# Mutating a minibinder against a DUF2541 domain protein

The binder covers a stretch of β-sheet and its flanking loops on a DUF2541 domain-containing protein from Sphingomonadales. This surface offers an open strand edge, a patch of aromatic and aliphatic side chains, and several positive charges. All structures and effects on binding here are a prediction model's presumably sensible estimates, and none is measured.

Target sequence, possibly one domain of the protein: MKILPFLVLSLGATALGTATAAQAQAGWRTVGYKTVSRGSDRDTINLRGNMRDRQIRVCALNRPIHFTRLTVRFQNGGVQDLPVRRILNAGTCTAPQKLNGQRRNIAAVNMTYSRFAPGTLPIIRVQAR

Starting binder, 78 residues: QEPIRFSFGPDEELSLAQVLELIRIMAREDGISPESEARMRAAARRLAGGEDRLSPAQLRALKRIMERVVAEDQAAAQ

A model of the two together, with the target as the first chain:
Amino acid sequence: MKILPFLVLSLGATALGTATAAQAQAGWRTVGYKTVSRGSDRDTINLRGNMRDRQIRVCALNRPIHFTRLTVRFQNGGVQDLPVRRILNAGTCTAPQKLNGQRRNIAAVNMTYSRFAPGTLPIIRVQAR
Amino acid sequence: QEPIRFSFGPDEELSLAQVLELIRIMAREDGISPESEARMRAAARRLAGGEDRLSPAQLRALKRIMERVVAEDQAAAQ
């Protein structure tokens, strides 16, 4: 009698991953990437500020990120606080956030967040359009 | 055109493995060519100098290289 094949039900059907942030990228320009360390509680991405943008969003690429504050500083020195979700699930982005004044030159993006457990570093992607 | 910025965590070392994983994820997300991804991975290994971690100073150097390589890759895609 032949041995039953199995059977590793490797169910290749498990590709439930959300390919996701890439698929939602239409029309978005990547501003920058930031790795988050376990001890970090605030980060800044400094830009030249020579692009005029109407909207911004942030994306958590590989781990959930608990944002506590997100602000944009404009070339003229103005600052805007952006309402973001408390926890951003892996593979998701915030809803688009409109910048005050329509077409703004972003000089910096400031981010604060809760500390993360040890492991693979969280990666944040910032996008504008 | 504004270049894509890369920012590593402050004042802490990262393992070379974590840095290579970051490069892989970013290359996939922004459609960076295999050649440019390979150049960034090679730069990370060279900066590590045989160690399995990169210092904050080495990460700052890597950030500059990555920003240049990605900018060149995006320009070539036009």

Binder R5 and S7 pair through their backbones with target V31, Y33 and T35, while the binder's first helix lies across target Y33, L61, I123 and R125. Each step mutates the parent, the best design so far.

## Step 1: E2N

E2N is expected to reduce affinity. In the binder's N-terminal loop, E2 rests against target L47 and R48 and hydrogen-bonds to the backbone of R48 and G49. The shorter, neutral asparagine touches target M51 instead, apparently a poor exchange here.

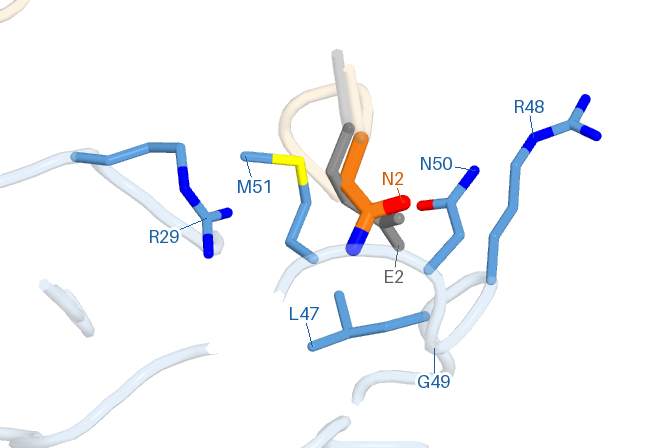
E2N, with the old side chain gray, the new one orange, and target R29 and L47 through M51 blue. Each close-up shows one of several predicted models, with close polar atoms joined by dashes; the discussion ignores those that don't recur across predictions.

## Step 2: M26E

M26E is predicted to be severely damaging. M26, on the binder's first helix, lies against target Y33, and the mutant cannot be placed reliably. A likely reason is the cost of burying a carboxylate beside an aromatic ring.

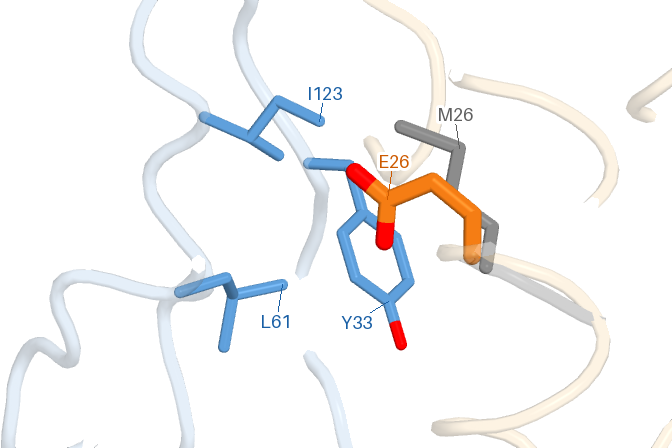
M26E overlaid on the parent's pose, with target Y33, L61 and I123.

## Step 3: R5K+F8Y+D30I

With R5K+F8Y+D30I, the design is expected to be a weaker binder. Lysine keeps the strand pairing but loses target I45, while tyrosine adds contact with target T35. On the helix, isoleucine still touches target Y33 but gives up aspartate's hydrogen bonds to target T30 and Y33 and its salt bridge to R125. That polar loss may matter, though the three effects cannot be separated.

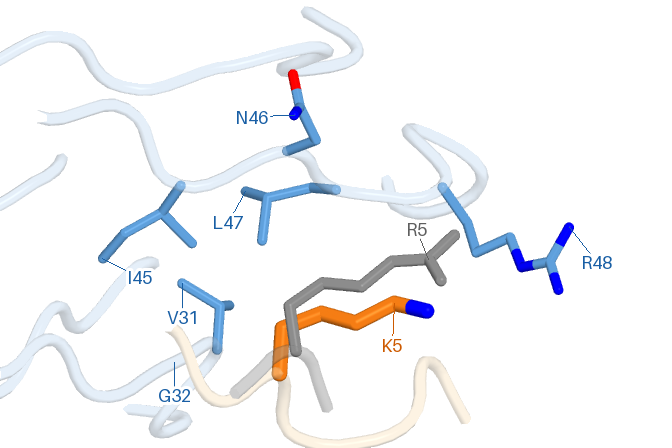
R5K with target V31, G32 and I45 through R48.

## Step 4: L22F

L22F is expected to enhance affinity greatly. Leucine on the binder's first helix contacts target T35 and I123, and phenylalanine keeps both while also reaching Y33. The larger, flat ring probably fills this mostly nonpolar patch more completely. Binder R5 also gains contact with target L47. The mutant becomes the parent.

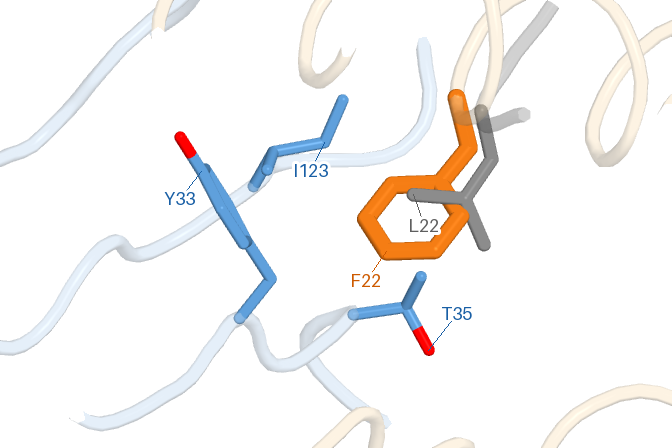
L22F with target Y33, T35 and I123.

## Step 5: I4F+R5W+D30L

I4F+R5W+D30L is predicted to be very harmful. Binder F4 retains target Y33 but loses T30. Tryptophan finds target G32, R48 and the N46 backbone, but loses I45, L47 and the backbone pairing with V31. Leucine cannot make aspartate's polar bonds to target T30, Y33 and R125. The strand and helix may both be less well anchored.

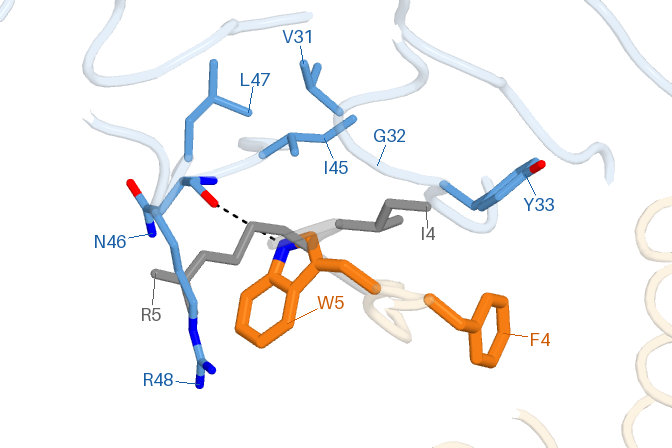
R5W and I4F with target V31 through Y33 and I45 through R48.

## Step 6: S7D

S7D is predicted to be tolerated, with no clear gain. Aspartate preserves the strand's backbone bonds to target Y33 and T35 and adds a salt bridge to K34. The cost of partly dehydrating the charges may offset their attraction. The parent keeps serine.

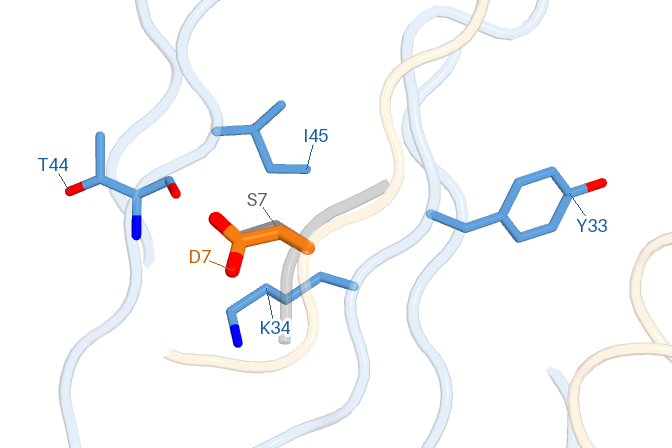
S7D with target Y33, K34, T44 and I45.

## Step 7: E2L+P10I+E12L

Lower affinity is expected from E2L+P10I+E12L. Binder L2 touches target R29 and M51 but loses glutamate's hydrogen bonds to the backbone of target R48 through N50. Binder L12 likewise loses bonds to target S37 and R38, while position 10 only grazes the target either way. These greasier loops seem to surrender polar contacts for little return.

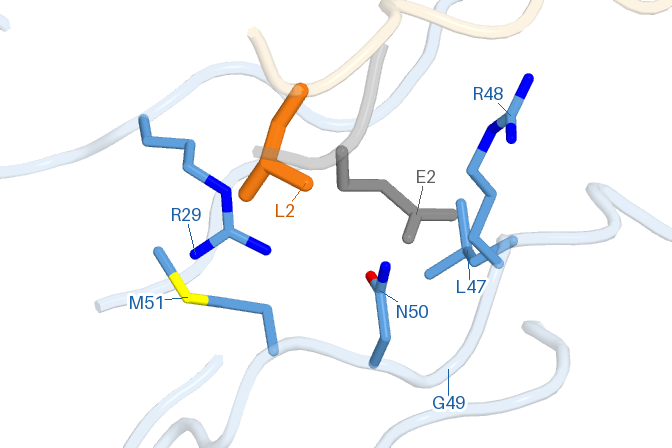
E2L with target R29 and L47 through M51.

## Step 8: R5L+S7G+D30A

R5L+S7G+D30A is expected to give a much weaker binder. The backbone pairing survives, but the strand loses side-chain contact with target I45, L47 and K34, and alanine drops the polar bonds to target T30, Y33 and R125. Glycine may also loosen the strand. Pairing alone appears insufficient.

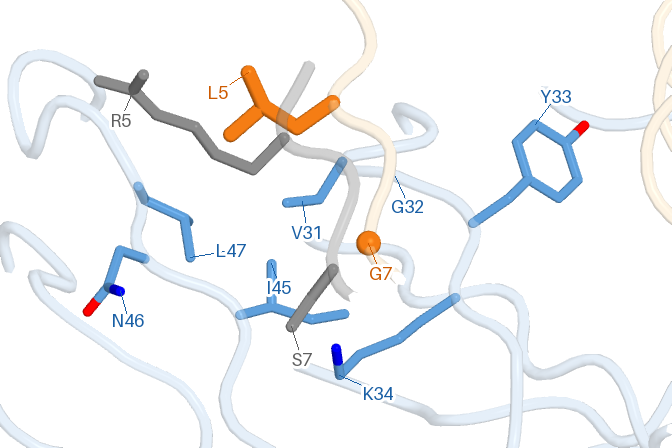
R5L and S7G with target V31 through K34 and I45 through L47.

## Step 9: G9S

G9S is predicted to be harmless but no improvement. Glycine in the loop after the binder's strand makes little contact, whereas serine hydrogen-bonds to target K34. Binder E12 meanwhile loses its bond to the target R38 backbone, perhaps cancelling the gain. Glycine stays.

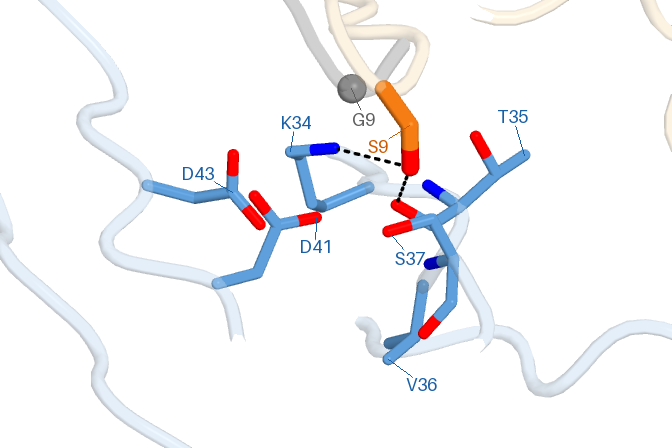
G9S with target K34 through S37, D41 and D43.

## Step 10: E29M

Predicted affinity is essentially unchanged by E29M. On the helix, methionine keeps the contact with target L61 and the backbone hydrogen bond to R125, and lies along R125 in place of the salt bridge. Packing seems able to substitute for charge here, but the parent retains E29.

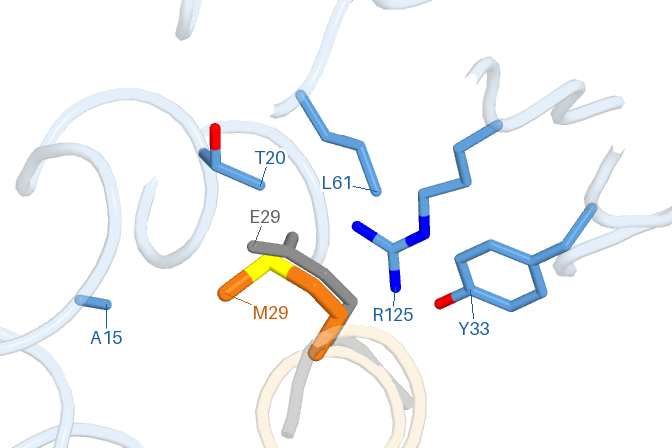
E29M with target residues including Y33, L61 and R125.

## Step 11: R5F+E29I+L54V

R5F+E29I+L54V is predicted to be damaging. Phenylalanine stays paired but trades contact with target I45 for R48, and binder E2 loses its bonds to target R48 and G49. Isoleucine touches target L61 and R125 without the former salt bridge or backbone bond. Binder position 54 has no lasting target contact before or after. Either set of polar losses could contribute.

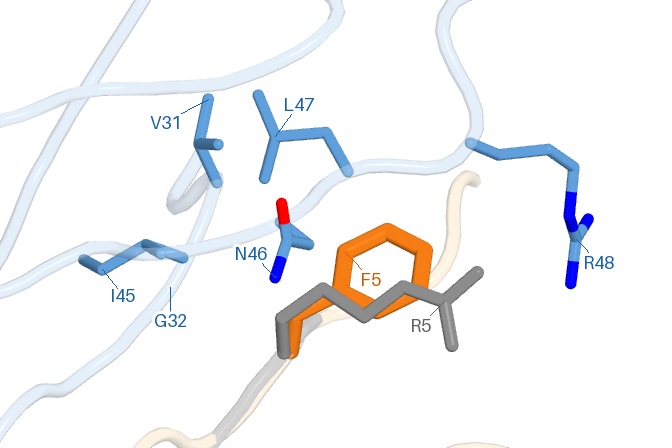
R5F with target V31, G32 and I45 through R48.

## Step 12: E12D

E12D is expected to leave affinity about the same and is not kept. The shorter acid still touches target S37 but loses the hydrogen bonds to S37 and the R38 backbone, suggesting that these loop bonds add little.

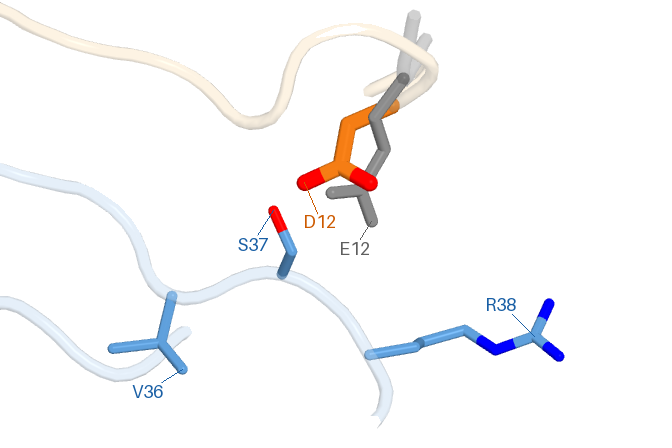
E12D with target V36, S37 and R38.

## Step 13: F8I+E12H+I25V

A weaker binder is expected from F8I+E12H+I25V. Binder I8 only brushes target T35, where phenylalanine sits snugly. Histidine keeps contact with target S37 without glutamate's hydrogen bonds, and valine still meets target L61 and I123. Since E12D sheds the same bonds harmlessly, reduced nonpolar bulk or the lost negative charge seems a likelier cause.

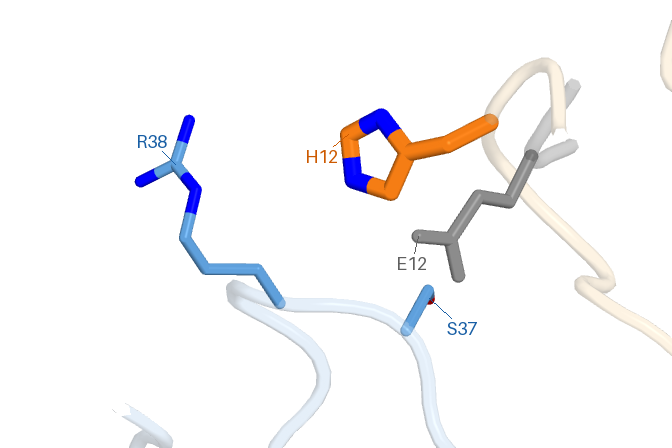
E12H with target S37 and R38.

## Step 14: P3E

P3E is predicted to be neutral. Both proline and glutamate only skim the target near V31. Neighbouring binder E2 gains a salt bridge to target R29 and loses a bond to the N50 backbone, apparently an even trade. The parent is unchanged.

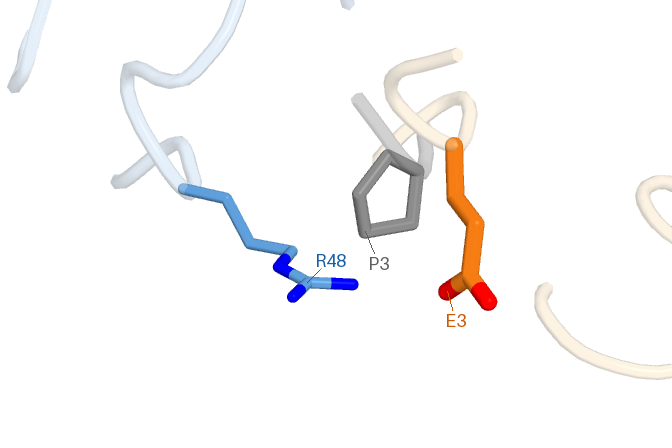
P3E with target R48.

## Step 15: F8S+L14T+I25L

F8S+L14T+I25L is expected to reduce affinity sharply. In the parent, F8 covers target T35, L14 meets target L121, and I25 contacts target L61 and I123. The mutant has no dependable pose, so its contacts cannot explain the result. Two small polar replacements and a reshaped helix side chain could disturb the interface or the binder's own fold.

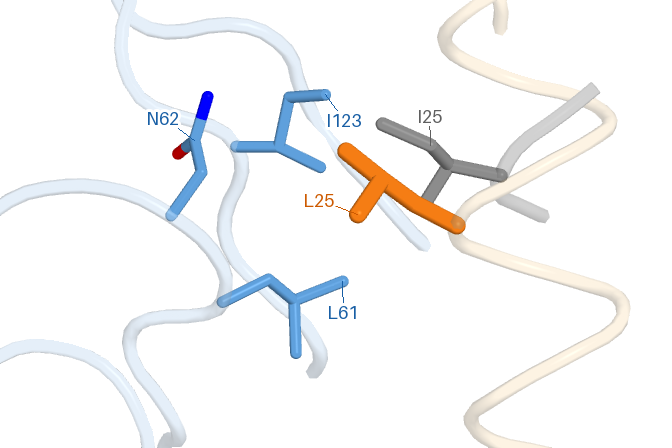
I25L with target L61, N62 and I123.

## Step 16: E2G+S7D+Q18E

E2G+S7D+Q18E is predicted to be advantageous and is carried forward. Glycine gives up the hydrogen bonds to target R48 through N50. Aspartate keeps the strand pairing, touches target I45 and forms a salt bridge with K34. On the helix, E18 retains glutamine's contact with target L121 and adds a salt bridge to R38. Better charge matching may outweigh the lost bonds. S7D alone is neutral, so the gain appears to need at least one of the other mutations.

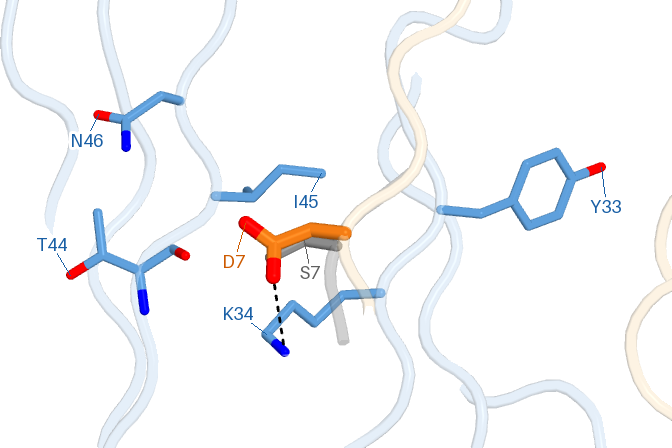
S7D with target Y33, K34 and T44 through N46.

## The resulting design: E2G+S7D+Q18E+L22F

The best design combines steps 4 and 16 and is expected to be a much stronger binder than the starting one. Its interface is modelled with confidence, although binder R53 sits near the like-charged target R38.

Final sequence: QGPIRFDFGPDEELSLAEVLEFIRIMAREDGISPESEARMRAAARRLAGGEDRLSPAQLRALKRIMERVVAEDQAAAQ

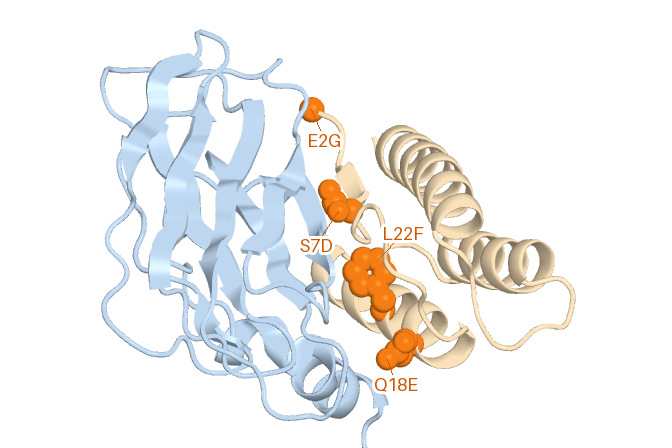
The final complex, with the target pale blue, the binder pale orange, and side chains that differ from the start as orange spheres.

## What this target wants

The predictions favor nonpolar coverage of target Y33, T35, L61 and I123. The clearest evidence is for phenylalanine over leucine at binder position 22 and methionine over glutamate at 26. Combined mutations also suggest keeping binder F8, L14 and I25.

They also favor a strand paired with target V31, Y33 and T35, carrying arginine at binder position 5 and serine or aspartate at 7. Binder D30 appears suited to target T30, Y33 and R125. Every variant replacing R5 or D30 fares worse, though neither is changed alone.

Acids at binder positions 7 and 18 face target K34 and R38 in the best design, but a salt bridge does not guarantee a predicted gain. Binder positions 3, 9, 12 and 29 each accept a substitution, and the result of replacing E2 varies with the residue and its accompanying mutations. The predictions argue against putting charge in the nonpolar patch, shrinking the hydrophobic side chains around it, or exchanging several polar contacts for nonpolar ones at once.